# Nanobody substitutions against a DjlA N-terminal domain

A phenylalanine flanked by aspartates on a helix is the landmark of this site, where hydrophobic side chains sit among acidic ones. The target is a co-chaperone DjlA N-terminal domain-containing protein from Gammaproteobacteria, and the binder is a nanobody. Structures and outcomes alike are computed, not measured: changes in binding reflect how a structure prediction model rates each variant's interface.

Target sequence: MKTETLDVIVKIAACVCGKDGIISQMEEESIYNTITSKSSNYTLEFFNKAIDDFFDENLQLEDYLEKVKILGIHEFVIYLCEVSASADGLDIKENIALNKVKLILGDKL

Starting nanobody: QVQLVESGGALVQPGGSLRLSCAASGFTVSNYRPRWYRQAPGKEREWVAGMSGFPPFGSYEDSVKGRFTISRDDARNTVYLQMNSLKPEDTAVYYCNVVNGGNYWGQGTQVTVSS

Here is the predicted structure of the unmutated complex.
């Protein structure tokens, strides 16, 4: 999977996890470990830069989902969001964001 | 009140070293993602280094890798940028920034690398 695509997937997970503008250390760990279990060439440097870019871009979840919705990676994106948002307990706001991911990507499988 | 205050900017010769400090007050810096940016004359501001929340890991722009090191001292609530092997192209105003739960900037500190 291309690094540019992985960067966008990281930002999708960051949107879901960042419920009050905060991504916890447990959620960051879960995102990174899940990404690297599928793509071992994705480095901590790529990951850290992608998260920093996410904070600088200040885009909406839908903006990132649009970038990947035509790709055959929907199951992995949904899985990543589920695992990472659940890393320190899934709250109501994260669950709403997760359901939006499933709705937008799942309808286009 | 929330503040970030940079210090340590100076005039140094090429090959020299500097340590920039960013003292935080009004919040605990370990709860945030600290970053360093710089802006050279006539250029846009650019990301230089950042420290992730997990693992606590420094990442660097390619031109500074191996020369610069970001670190954090939680007891002093302070972020550092150790700059070694300085080059004229490192001349810039350096800014401390934190995100994740807020977005705070310091005032900047001038670093000048010249003979």
């Amino acid at each position: 999977m291309k690094t540019e695509t992985l960067d966008v997937i990281v930002k999708i997970a960051a949107c879901v996890c960042g419920k009050d503008g905060i991504i916890s250390q447990m959620e960051e760990e879960s995102i990174y470990n899940t990404i690297t279990s599928k793509s071992s060439n994705y480095t901590l440097e790529f990951f850290n830069k992608a998260i920093d870019d996410f904070f600088d871009e200040n885009l909406q979840l839908e903006d990132y989902l649009e970038k990947v919705k035509i790709l055959g990676i929907h199951e992995f994106v949904i899985y990543l969001c589920e695992v990472s948002a659940s890393a320190d307990g899934l709250d109501i706001k994260e669950n709403i964001a997760l359901n939006k991911v499933k709705l937008i990507l799942g309808d286009k499988l | 009140q929330v503040q970030l205050v940079e210090s340590g900017g100076a005039l140094v010769q090429p090959g020299g070293s500097l340590r920039l400090s960013c003292a935080a007050s009004g919040f605990t810096v370990s709860n945030y993602r600290p970053r360093w940016y710089r802006q050279a004359p006539g250029k846009e501001r650019e990301w230089v280094a950042g420290m992730s929340g997990f693992p606590p890991f420094g990442s660097y722009e390619d031109s500074v890798k191996g020369r610069f090191t970001i670190s954090r001292d939680d007891a002093r609530n302070t972020v550092y940028l150790q700059m070694n092997s300085l080059k004229p192209e490192d001349t810039a105003v350096y800014y401390c920034n934190v995100v994740n739960g807020g977005n705070y900037w310091g005032q900047g500190t001038q670093v000048t690398v010249s003979s």

Numbering is sequential along each chain, with no antibody scheme. Substitutions are always in the nanobody, and each variant is built on and compared with the best design so far.

1. R33Y+S52A+P55M+N100K touches every CDR. In CDR1, R33 forms salt bridges with target E28 and D52. In CDR2, S52 and P55 rest on target N48 and L44, while N100 in CDR3 hydrogen-bonds to the backbone of target I23. By the model, the variant is far less likely to bind. It has no reliable pose, and although losing arginine's charge is a plausible cost, no substitution can be singled out.

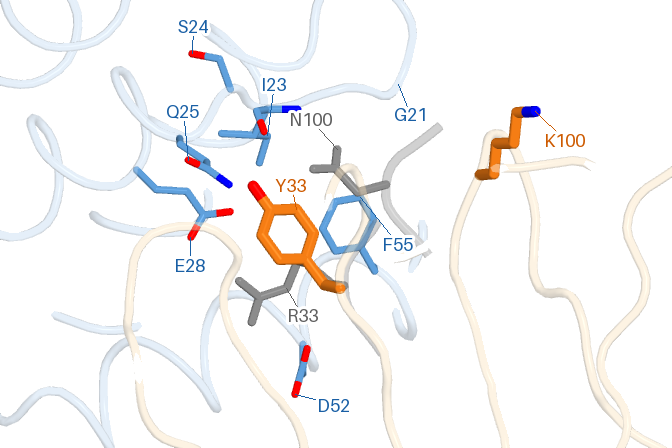
R33Y and N100K overlaid on the earlier pose near target I23, E28, D52 and F55, with old side chains gray, new ones orange and target residues blue. In every panel, a dashed line is a polar contact in that particular model; the discussion ignores those that don't recur across predictions.

2. R35K+G50K+F57W+G101Y replaces R35, which pairs with target D52 and D56, and G50, which has no steady contact. F57 lies against target L44, and G101 shares a backbone hydrogen bond with target G21. Predicted binding becomes far less likely, with no dependable pose. Long or bulky side chains replacing glycines may crowd the interface.

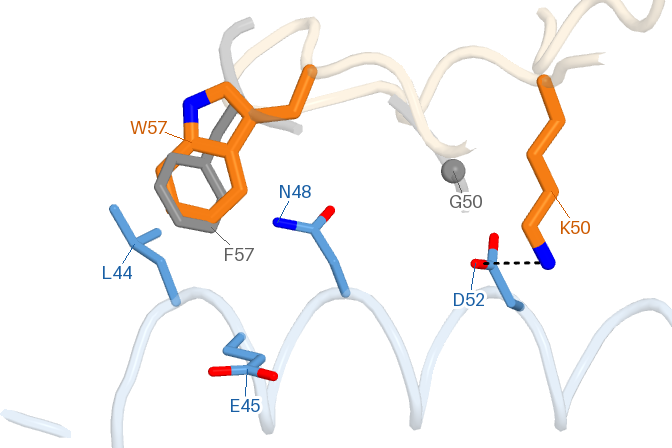
F57W and G50K beside target L44, E45, N48 and D52.

3. G101Y alone changes the CDR3 glycine bonded to target G21. The model finds this variant far less likely to bind and cannot place it confidently. This substitution could therefore account for the previous result, probably because a ring fits poorly where the backbones approach so closely.

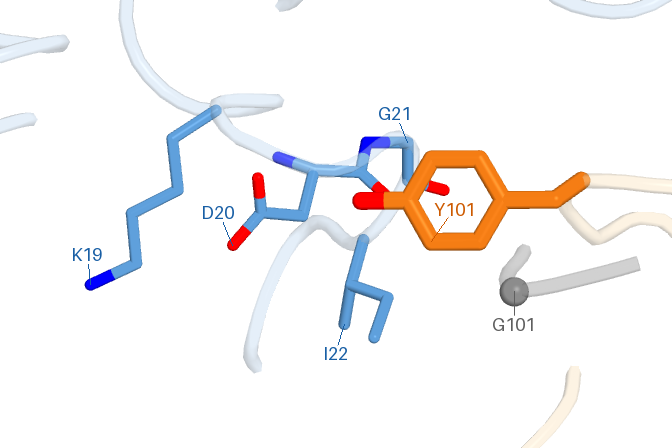
G101Y overlaid on the earlier pose beside target K19, D20, G21 and I22.

4. G53L adds a side chain in CDR2, where the glycine backbone hydrogen-bonds to target Q25. The modelled likelihood of binding falls. Leucine packs against target Q25 and E28, but the hydrogen bond disappears, perhaps a poor trade in this version of the loop.

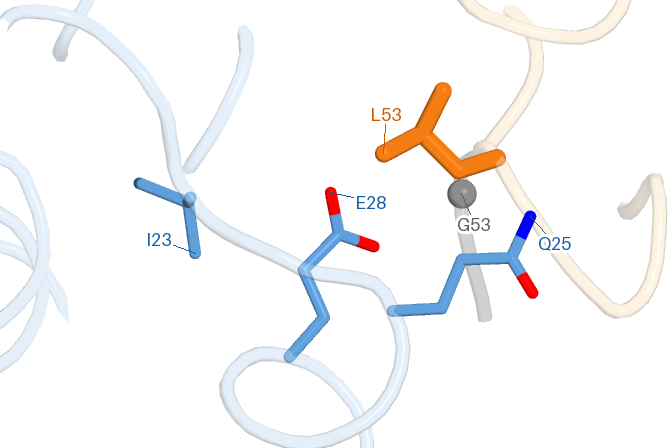
G53L beside target I23, Q25 and E28.

5. N31S+S52P changes N31, which has no steady contact, and S52, which rests on target N48. The variant is about as likely to bind, by the model, and is not kept. Proline still touches target N48, and nanobody F54 gains target Y32. This may offset the loss of R33's hydrogen bond to the target N48 side chain and F57's contact with target L44.

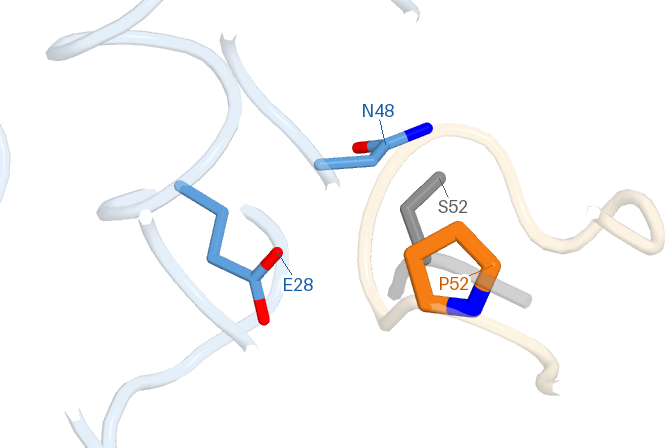
S52P beside target E28 and N48.

6. P55T replaces the CDR2 proline lying against target L44. The model rates it more likely to bind, making it the best design so far. Threonine only grazes target L44, but neighbouring F54 gains target Y32, L44 and F47, despite losing its backbone bond to target E28. Removing proline's constraint probably lets the phenylalanine settle into this hydrophobic patch.

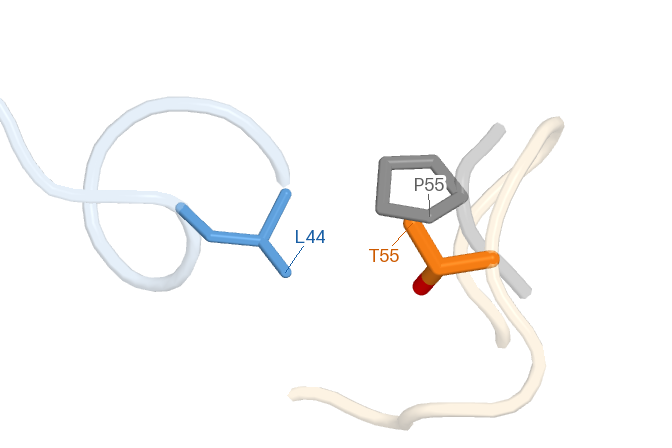
P55T beside target L44.

7. R35Q+G50L+F54W+G101S alters R35, paired with target D52 and D56, and G50, which brushes target D52. It also enlarges F54 in its hydrophobic patch and changes G101 opposite target G21. Binding is far less likely in the prediction, and no convincing pose emerges. Lost charge and added bulk are both possible causes.

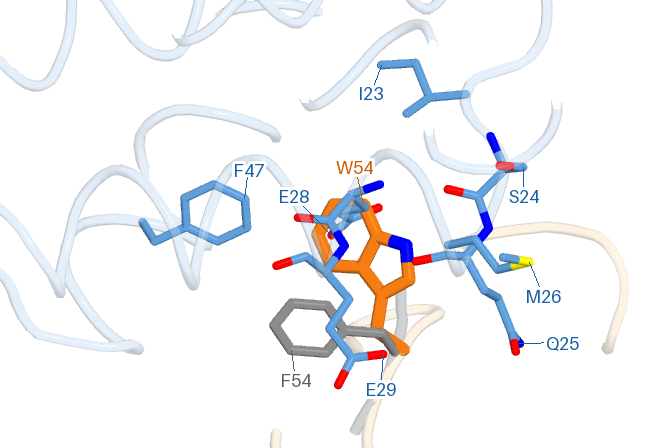
F54W overlaid on the earlier pose near target Q25, E28, E29 and F47.

8. R33Y+S52Q replaces the arginine bridging target E28 and D52, and a serine now only skimming target E28 and N48. By the model, the pair is far less likely to bind. Tyrosine hydrogen-bonds to target E28 and keeps contact with I51 and F55, while glutamine packs against target E28, N48 and I51. These neutral contacts probably cannot replace salt bridges on so acidic a surface, though neither substitution is isolated.

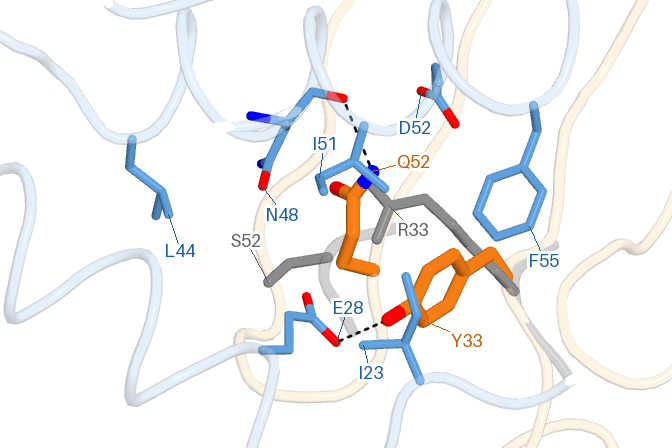
R33Y and S52Q among target E28, N48, I51, D52 and F55.

9. S59K changes the CDR2 serine that hydrogen-bonds to target N48. The model judges it less likely to bind. Lysine forms a salt bridge with target E45, but the serine's bond goes, as do nanobody R35's bond to the target D52 backbone and Y37's to target D56. The new charge pair seems not to repay these losses.

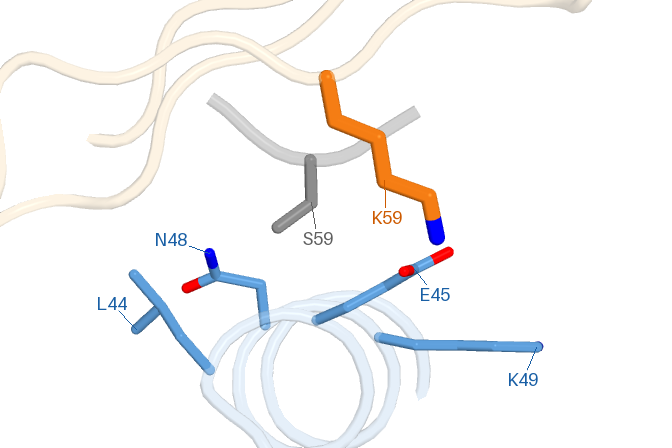
S59K beside target L44, E45, N48 and K49.

10. R33K+S59H changes the arginine spanning target E28 and D52, and the serine bonded to target N48. This variant is more likely to bind, by the model, and becomes the best design so far. Lysine keeps the salt bridge to target D52 but gives up E28. Histidine packs on target N48 and hydrogen-bonds to D52, and nanobody S52 now bonds to target N48. The rearranged polar network may explain the gain, which belongs to the pair.

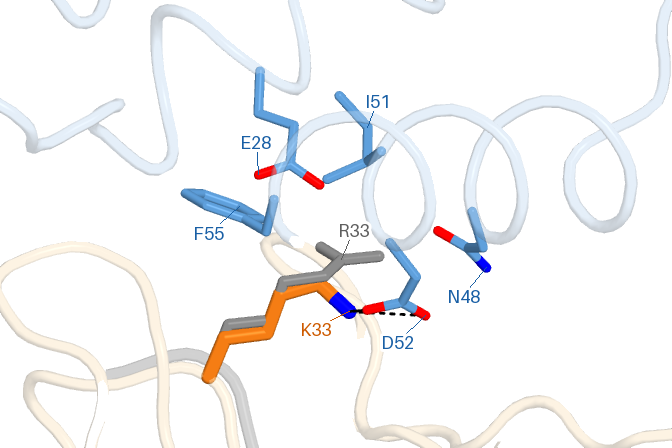
R33K among target E28, N48, I51, D52 and F55.

11. G53L+H59S+V99I+G101A changes G53, whose backbone now bonds to target E28, and H59, against target N48 and D52. In CDR3, V99 touches target F55 and G101 bonds to target G21. The computed chance of binding drops sharply. L53 and A101 keep their backbone bonds and add packing, and I99 still meets target F55. However, S59 does not reach target D52 and nanobody F54 leaves target L44, which may outweigh those additions.

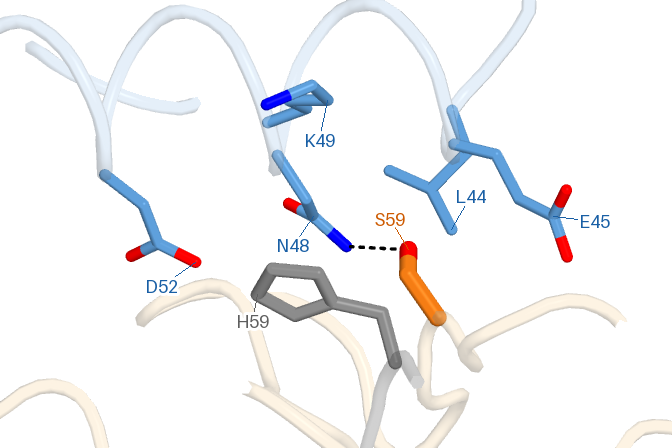
H59S beside target E45, N48 and D52.

12. K33R+G53L+V99T+G101Y alters K33, paired with target D52, G53 and G101, bonded to target E28 and G21, and V99 on target F55. The model makes this variant far less likely to bind. Arginine regains target E28, leucine packs on target Q25 and E28, and threonine stays on target F55. Tyrosine lies against target G18, G21, F54 and F55 without the backbone bond. Given variant 3, it is the likeliest cause.

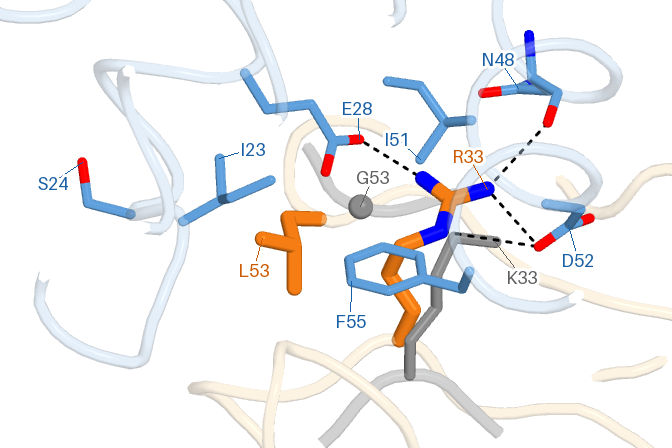
K33R and G53L near target E28, N48, I51, D52 and F55.

13. F54N+N100G removes the ring nestled against target Y32, L44 and F47, and the asparagine that touches target I22 and F55 and bonds to the I23 backbone. The variant is far less likely to bind, by the model, and its placement is uncertain. Both substitutions shrink well-engaged side chains, so either could be responsible.

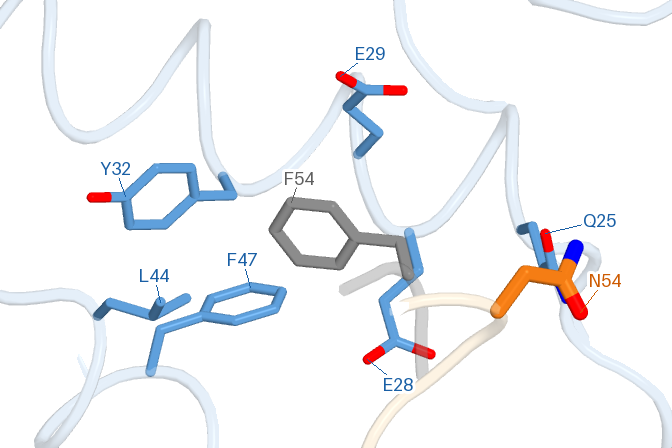
F54N overlaid on the earlier pose among target E28, Y32, L44 and F47.

14. N31S+K33R+G53L+H59S changes N31, which lacks a steady contact, along with K33 and H59, both on target D52, and G53, bonded to target E28. Modelled binding is less likely. R33 bridges target E28 and D52, L53 packs on target Q25 and E28, and S59 bonds to target N48. As in variant 11, histidine is gone and nanobody F54 loses target L44, a possible shared cause.

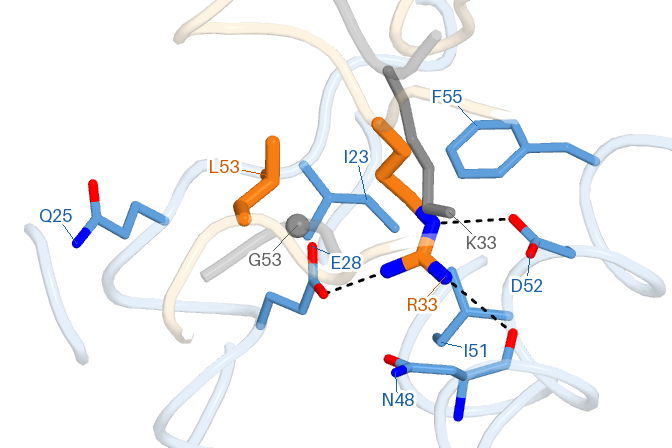
K33R and G53L beside target Q25, E28, N48 and D52.

15. R35H+F54L+H59K+V99F replaces R35, paired with target D52 and D56, and F54, in the patch around target F47. H59 bonds to target D52, and V99 touches target F55. The model finds the variant far less likely to bind and gives no trustworthy pose. Weaker charge pairing and the missing ring at position 54 may both contribute.

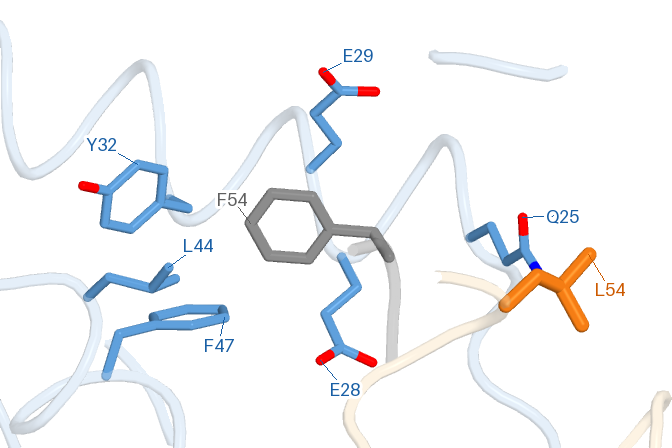
F54L overlaid on the earlier pose among target E29, Y32, L44 and F47.

16. S52L replaces the serine hydrogen-bonded to target N48. It is far less likely to bind, by the model, with no settled pose. Leucine cannot make that side-chain bond and may not fit among these particular neighbours.

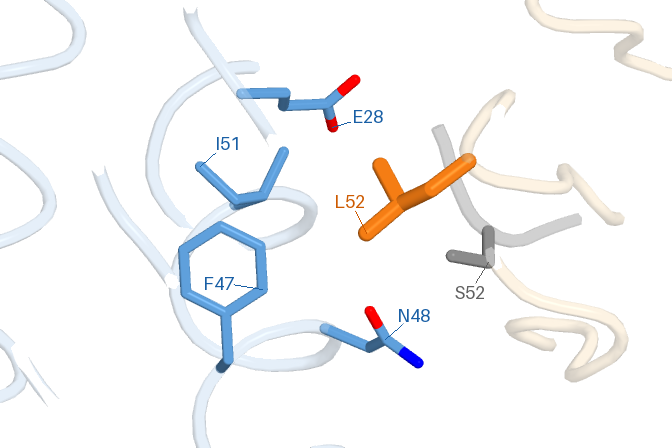
S52L beside target E28, F47, N48 and I51.

17. K33R+S52L+G53L+G101A changes K33, paired with target D52, and S52, G53 and G101, hydrogen-bonded to target N48, E28 and G21 respectively. By the model, this variant is more likely to bind, and it becomes the best design so far. R33 bridges target E28 and D52 and bonds to N48. L52 packs on target E28, F47 and N48, L53 on target Q25 and E28, and A101 on target I22. Nanobody T55 and F57 also meet target L44. Every one of these substitutions appears in an earlier losing variant, so the gain seems to depend on the combination. Perhaps arginine takes over serine's bond to target N48, freeing position 52 for packing.

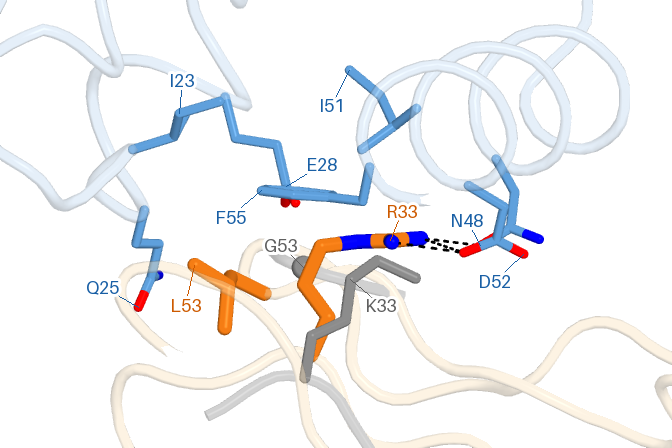
K33R and G53L among target Q25, E28, N48, I51 and D52.

Variant 17 is the best overall, with a confidently modelled interface, and is predicted to be far more likely to bind than the start. It carries S52L+G53L+P55T+S59H+G101A, with arginine restored at position 33.

Final nanobody: QVQLVESGGALVQPGGSLRLSCAASGFTVSNYRPRWYRQAPGKEREWVAGMLLFTPFGHYEDSVKGRFTISRDDARNTVYLQMNSLKPEDTAVYYCNVVNAGNYWGQGTQVTVSS

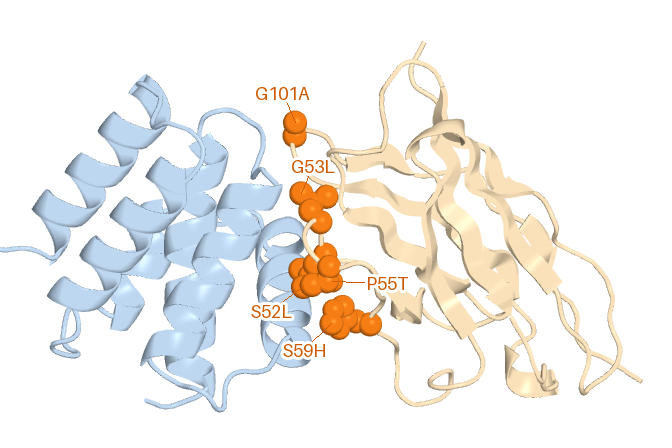
The final complex, with the target pale blue, the nanobody pale orange and side chains that differ from the start as orange spheres.

The predictions favor positive charge at nanobody positions 33 and 35, facing target E28, D52 and D56. Arginine or lysine serves at 33, while 35 is only ever replaced within losing combinations. In CDR2, they favor F54 against target Y32, L44 and F47, threonine over proline at 55, and histidine at 59 near target N48. Leucines at 52 and 53 are favored only in the final combination, since each loses alone. In CDR3, the preferred designs keep V99 on target F55, N100 bonded to the target I23 backbone, and glycine or alanine at 101.

The predictions argue against tyrosine at 101, lysine at 59 and, less conclusively, a neutral residue at 33 or any replacement of F54. Extra contacts alone are a poor guide here, because several losing variants add them while giving up a salt bridge or backbone hydrogen bond.